How do you get a helical protein to hold on to a surface that is part grease and part charge? That is the problem posed by our target, a DUF3168 domain-containing protein from Oxalobacteraceae. Its strands mix hydrophobic side chains with glutamines that need hydrogen-bond partners, and the loops around them carry acids.

Here is the target: MSGHGAIKAMLGAPGVVALVGQRVYFDVMADNSLLPALTIQKLGGDSARGAQKNPGLDSAQFQVSTWAKSRVETVIISSQVRKAIDRVRELVIDGTLVNDCFYEGDVDLYDSETKIFFNQMTFNIHYRDPV

And here is our starting minibinder, 93 residues long: SEKEALRRIKQLRLKMQRLQAKKMKRQQEIQEGEDDDEEKTKAVKKDIIKKLKKLLKQLKQILKANAGSPRVRNLIKNLRKNIKRFMRLVKRN

Backbone model:
Amino acid sequence: MSGHGAIKAMLGAPGVVALVGQRVYFDVMADNSLLPALTIQKLGGDSARGAQKNPGLDSAQFQVSTWAKSRVETVIISSQVRKAIDRVRELVIDGTLVNDCFYEGDVDLYDSETKIFFNQMTFNIHYRDPV
Amino acid sequence: SEKEALRRIKQLRLKMQRLQAKKMKRQQEIQEGEDDDEEKTKAVKKDIIKKLKKLLKQLKQILKANAGSPRVRNLIKNLRKNIKRFMRLVKRN
Repeated sequence: MSGHGAIKAMLGAPGVVALVGQRVYFDVMADNSLLPALTIQKLGGDSARGAQKNPGLDSAQFQVSTWAKSRVETVIISSQVRKAIDRVRELVIDGTLVNDCFYEGDVDLYDSETKIFFNQMTFNIHYRDPV
Repeated sequence: SEKEALRRIKQLRLKMQRLQAKKMKRQQEIQEGEDDDEEKTKAVKKDIIKKLKKLLKQLKQILKANAGSPRVRNLIKNLRKNIKRFMRLVKRN
């Protein structure tokens, strides 16, 4: 299923790549990952044809977490993340039609033990997998 | 209640994410040359694995108490899968 692939491809936008490079990971960071970085986690919803609620259209909720050494960095990067995903419509990525993408909100967090800032931004992605 | 279970799952997800931050911090210290003590790295990994196992146990308890909620089951299934994947990655290094 390409819902994961679609959101990662959207995060390949120039504004995002300029800030985090290729440090965009599913679920967990790579072993040698540096900050800043993004992680993508599927939160559930009507994912991947496993649910039988809407057979012609899939929807999935994703959390994009921005990890950085300062609040200013997380704000700048998460703004670019939102621009790259919010209100994307009718886009074909790797054979998947991304019908619509909705920003659902975000929260700013701080881990005092590590002194790492992070932002958790949530999107709902509506898509069809024609293949 | 389902509402209480959802709140606890969100808290446990956040705890997992903070353990990822701890791993990232250790990697940053090594990469920047500030500290490459191999015994310290082993201690950090051991602590992360111990805490991840605790999270898995807590999720299982929530699942048992909320077996009748498909939403709770799906969220726990996904989070446990991610925790196990993270634990394997930590053990590999």

Every structure and every effect on binding that follows comes from computed models of the complex, with nothing measured. The binder faces the target with helices 1 and 3, and each mutant is made from the best design so far.

## R85→F + F86→I

We begin on helix 3, where R85 hydrogen-bonds to the backbone of target F26 and forms a salt bridge with target D27, while F86 rests on target V28. The pair of replacements is predicted to destabilize the complex, so we drop it. Both new side chains touch target V28, which may be poor compensation for the arginine's polar bonds, though either replacement could be responsible.

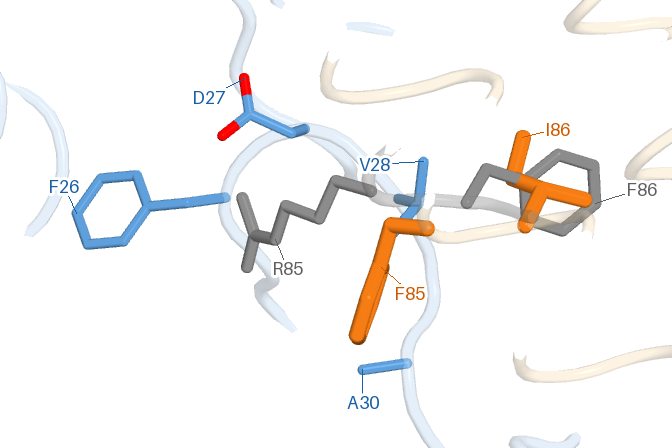
R85→F + F86→I beside target F26, D27 and V28, with old side chains gray, new ones orange and target residues blue. Here and below, any dashes link polar atoms that lie close in one sampled model; some don't hold up in repeat predictions, and the text doesn't count them.

## L75→Y + N78→T

Earlier in helix 3, L75 only grazes target L43, and N78 grazes target G44. This mutant is predicted to stabilize the complex greatly, and it becomes the best design so far. Y75 lies against target L43 and G44 and hydrogen-bonds to target Q61, T78 meets target K42 and L43, and binder N74 now bonds to the backbone of target G45. Together, the replacements seem to fasten a loose stretch of helix onto the strands.

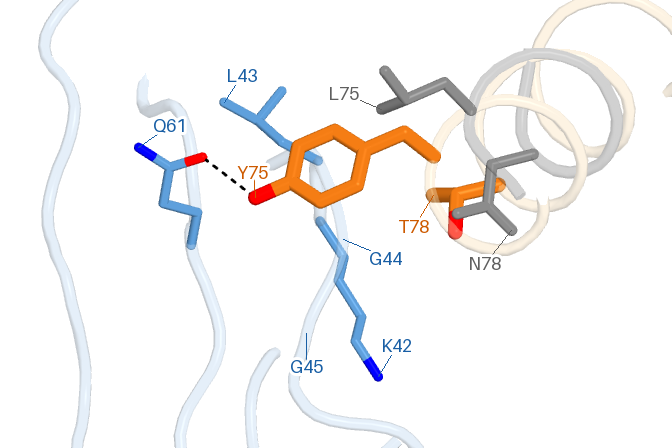
L75→Y + N78→T with target K42, L43, G44, G45 and Q61.

## R13→K

On helix 1, R13 leans on target L43. Lysine keeps the charge, yet the prediction is a strongly destabilized complex. K13 bonds to target Q63, but binder Q17, N74 and Y75 lose hydrogen bonds, suggesting that arginine helps seat both helices.

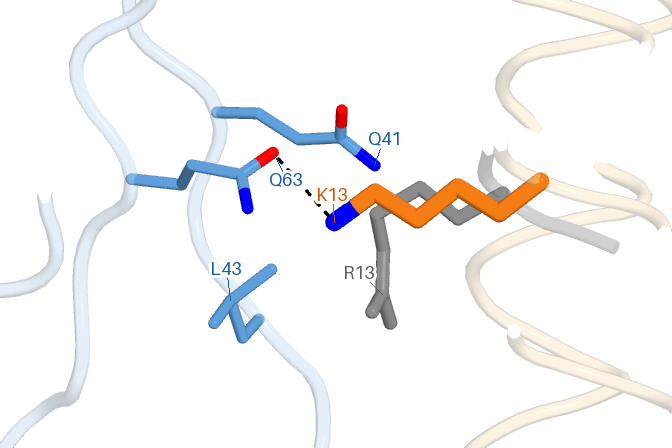
R13→K with target Q41, L43 and Q63.

## Q28→E + L89→F

Q28 on helix 1 brushes target L35 and K69, and L89 on helix 3 contacts target V28. These replacements are predicted to destabilize the complex. E28 pairs with target K69, but F89 lies against target A30 and D31, and binder K23 loses its salt bridge to that aspartate. Perhaps the ring crowds the acidic loop, although we cannot separate the two effects.

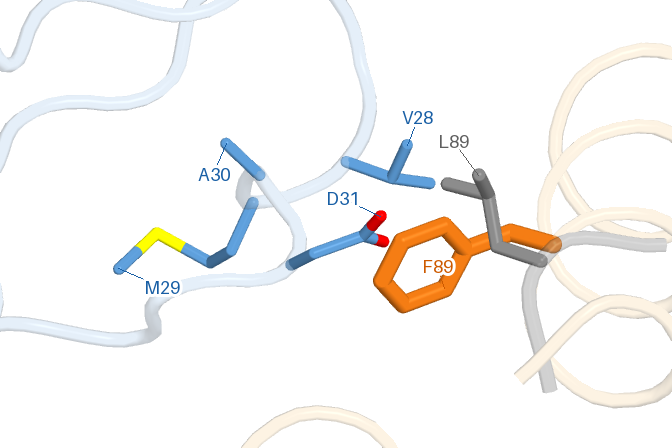
L89→F along target V28, M29, A30 and D31.

## M16→V + Q31→T

Both helix 1 residues make only glancing contact, M16 with target V28 and Q41, and Q31 with target N32 and L34. Predicted stability stays about the same, so we keep the originals. V16 has no lasting contact and T31 just skims target L34, as we might expect of peripheral positions.

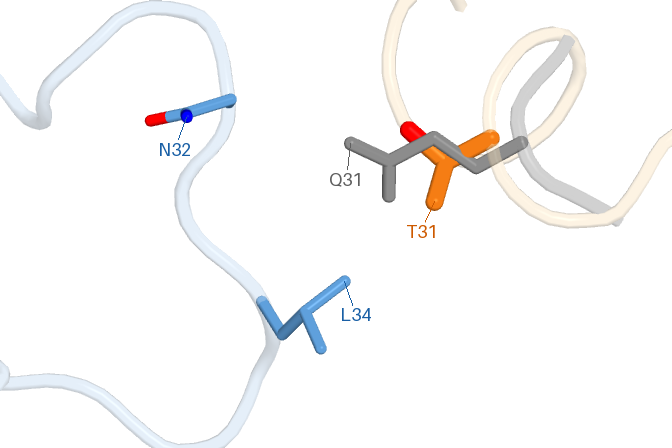
Q31→T near target N32 and L34.

## F86→I

Now we replace F86, the helix 3 ring over target V28, on its own. The complex is predicted to be sharply destabilized. Isoleucine still touches that valine, so the contacts alone don't explain the loss. A broad ring may simply cover it better.

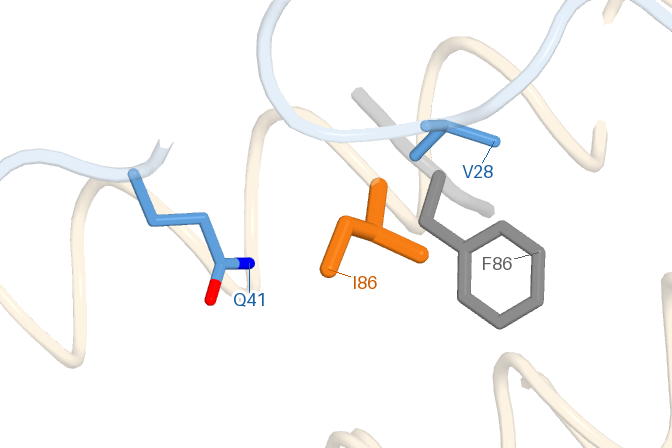
F86→I with target V28 and Q41.

## Q20→M

Q20, midway along helix 1, also sits against target V28. Methionine is predicted to stabilize the complex, and we carry it forward. It keeps that contact and reaches target W67 too. A flexible, nonpolar chain probably suits the space between valine and tryptophan better than an amide does.

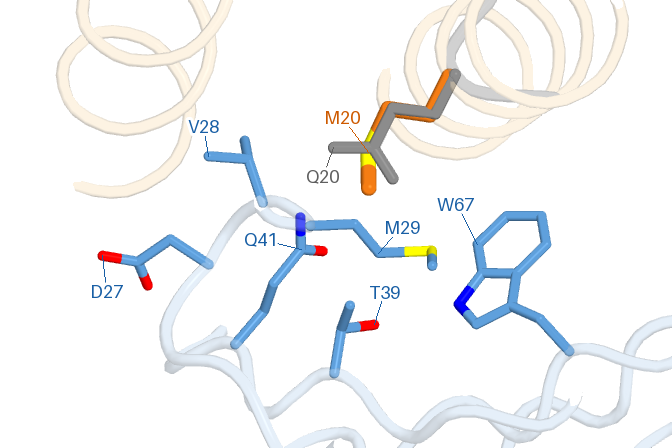
Q20→M among target V28, M29 and W67.

## K22→R

K22 on helix 1 now only just reaches target E113 and T114. Arginine is predicted neither to stabilize nor to destabilize the complex, and lysine stays. The contacts remain just as faint, so either positive side chain seems to serve.

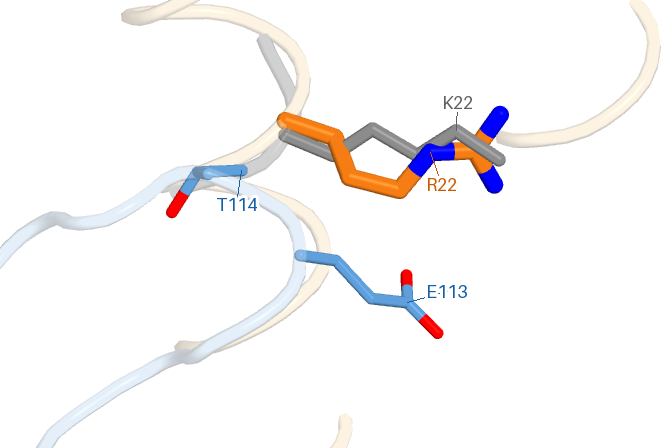
K22→R near target E113 and T114.

## K22→E

What if we reverse that charge, beside the same target E113 and T114? The models predict a destabilized complex. E22 keeps only a light touch on the threonine and is plausibly repelled by the target's glutamate.

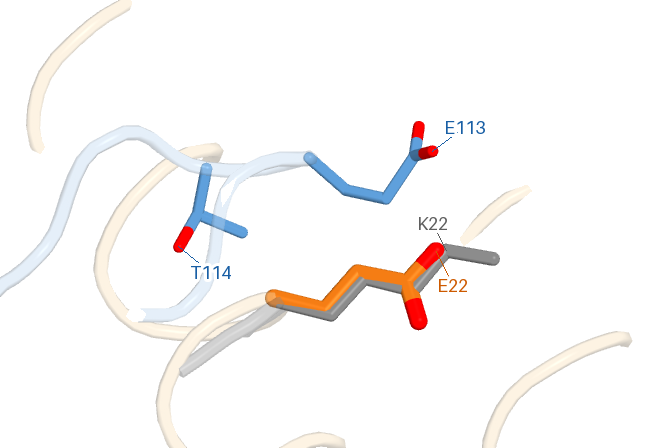
K22→E near target E113 and T114.

## R18→M

R18 on helix 1 bonds to the backbone of target Y110 and forms a salt bridge with target D111. Methionine here is predicted to destabilize the complex. It lies against the aspartate but supplies neither polar interaction, which likely accounts for the cost.

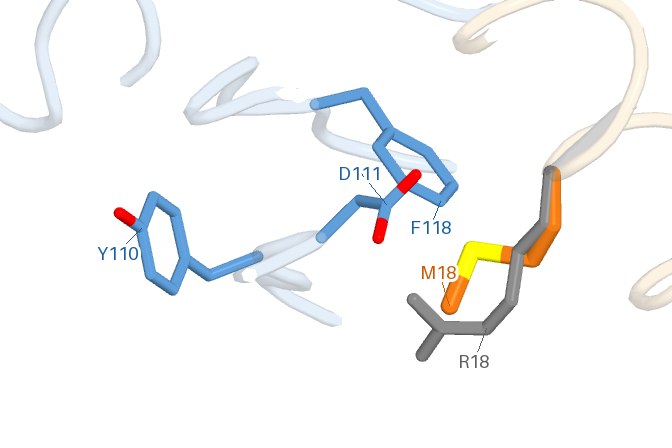
R18→M with target Y110, D111 and F118.

## M24→I + E32→D

Further along helix 1, M24 nestles among target M29, W67 and I116, while E32 pairs with target K69. Predicted stability hardly moves, and neither replacement is kept. I24 holds the same hydrophobic partners and adds target L35, whereas the shorter D32 loses the salt bridge. The effects may cancel, or both may be small.

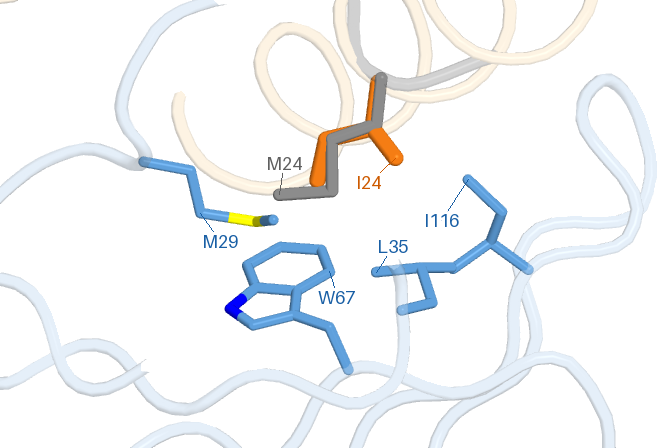
M24→I among target M29, L35, W67 and I116.

## A21→R

A21 on helix 1 sits against target D111. With arginine, we get a large predicted destabilization. R21 forms a salt bridge with that aspartate and touches target W67, T114, I116 and F118, but binder L14 leaves target F118 and binder R18 loses its backbone bond. The bulky newcomer apparently gains its contacts at its neighbors' expense.

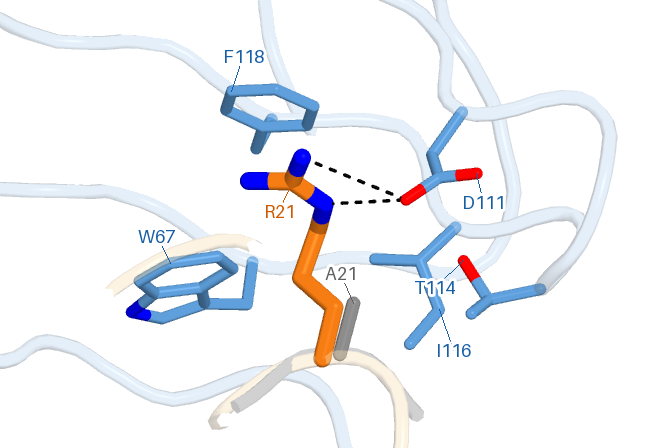
A21→R with target W67, D111, T114, I116 and F118.

## K23→N

K23 on helix 1 forms a salt bridge with target D31. The complex is predicted to be about as stable with asparagine, so we retain lysine. N23 finds no regular partner, while binder K22 regains a bridge to target E113, possibly offsetting the loss.

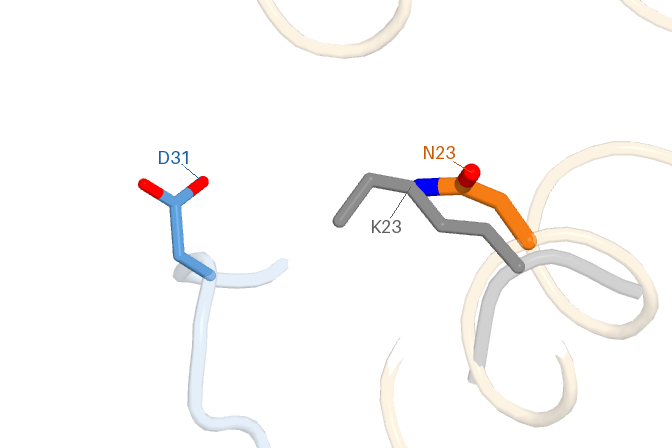
K23→N beside target D31.

## R18→N

We return to R18 and its hold on target Y110 and D111. Asparagine is predicted to destabilize the complex severely. It scarcely reaches target D111 and F118. Being polar is probably no substitute for length and charge, and even methionine keeps more contact.

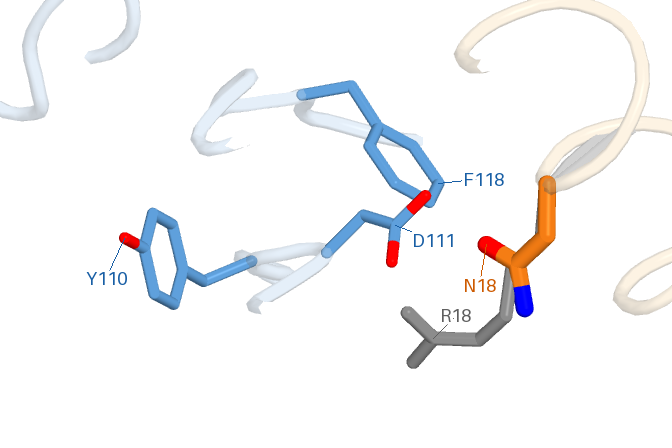
R18→N with target Y110, D111 and F118.

## R18→T + Y75→H

This mutant changes that same arginine along with Y75, which covers target L43 and G44 and bonds to target Q61. Strong destabilization is predicted. T18 makes little contact with target D111, and H75 trades the glutamine bond for one to the backbone of target L43. Losing arginine likely hurts again, but histidine's share is unknown.

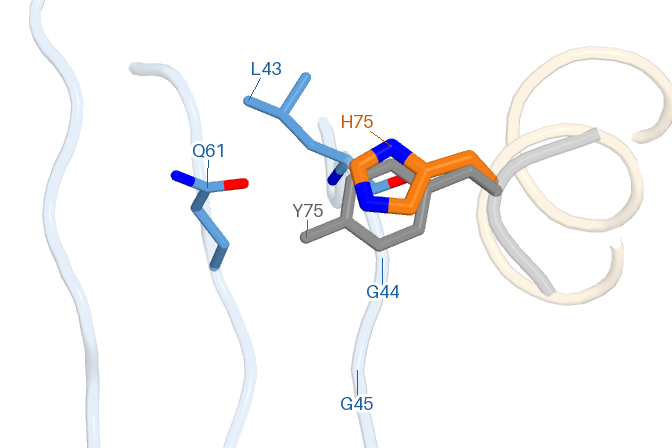
Y75→H with target L43, G44, G45 and Q61.

## N82→Q

N82 on helix 3 rests against target D27. Lengthening it by one methylene is predicted to stabilize the complex, giving a new best design so far. Q82 hydrogen-bonds to target D27 and the backbone of target K42, and it touches target Q41, to which binder R13 now bonds. The extra reach seems to let the amide link loop and strand.

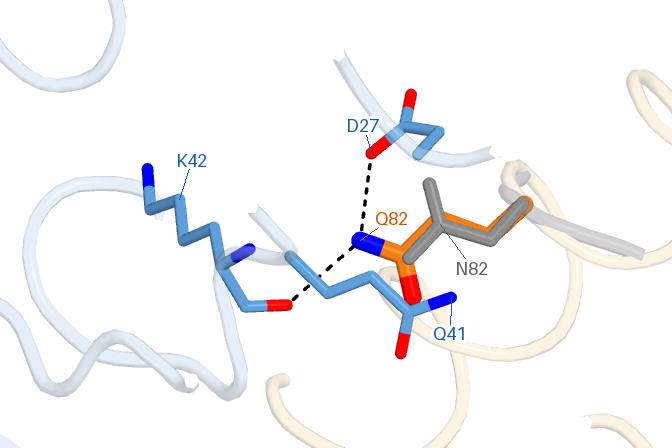
N82→Q with target D27, Q41 and K42.

## R13→I + M20→H

On helix 1, R13 engages target Q41 and L43, and M20 spans target V28 and W67. Replacing both is predicted to destabilize the complex greatly. The binder cannot be placed reliably, so we have no new contacts to interpret and cannot divide the blame.

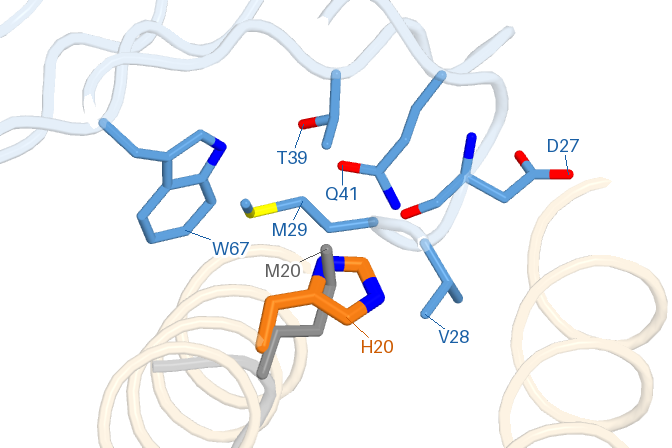
M20→H with target V28, M29 and W67.

## What this target wants

The best design overall carries Q20→M + L75→Y + N78→T + N82→Q, and it is predicted to form a far more stable complex than the start, with a confidently modelled interface.

Here is its sequence: SEKEALRRIKQLRLKMQRLMAKKMKRQQEIQEGEDDDEEKTKAVKKDIIKKLKKLLKQLKQILKANAGSPRVRNYIKTLRKQIKRFMRLVKRN

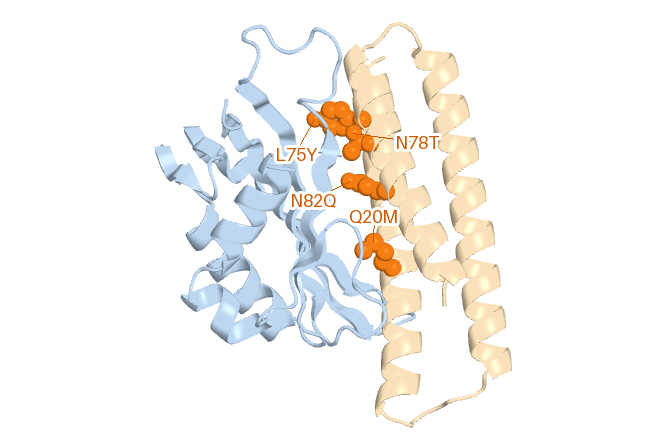
The final complex, with the target pale blue, the binder pale orange and the replaced side chains as orange spheres.

On binder helix 1, the predictions favor nonpolar side chains at 20 and 24 around target W67, next to Q17, which is never varied but hydrogen-bonds across the target's strands. They favor arginine at 13, arginine at 18 facing target D111, and a small residue at 21.

On helix 3, they favor Y75 and T78 together over target L43, a glutamine at 82 long enough to reach the target's backbone, and an aromatic ring at 86 on target V28. R85 stays paired with target D27.

Binder positions 16, 23 and 31 look more forgiving. What the predictions discourage is shortening the arginines at 13 and 18, putting an acid at 22 beside an acidic loop, or forcing bulk into 21, where new contacts come at the price of existing ones.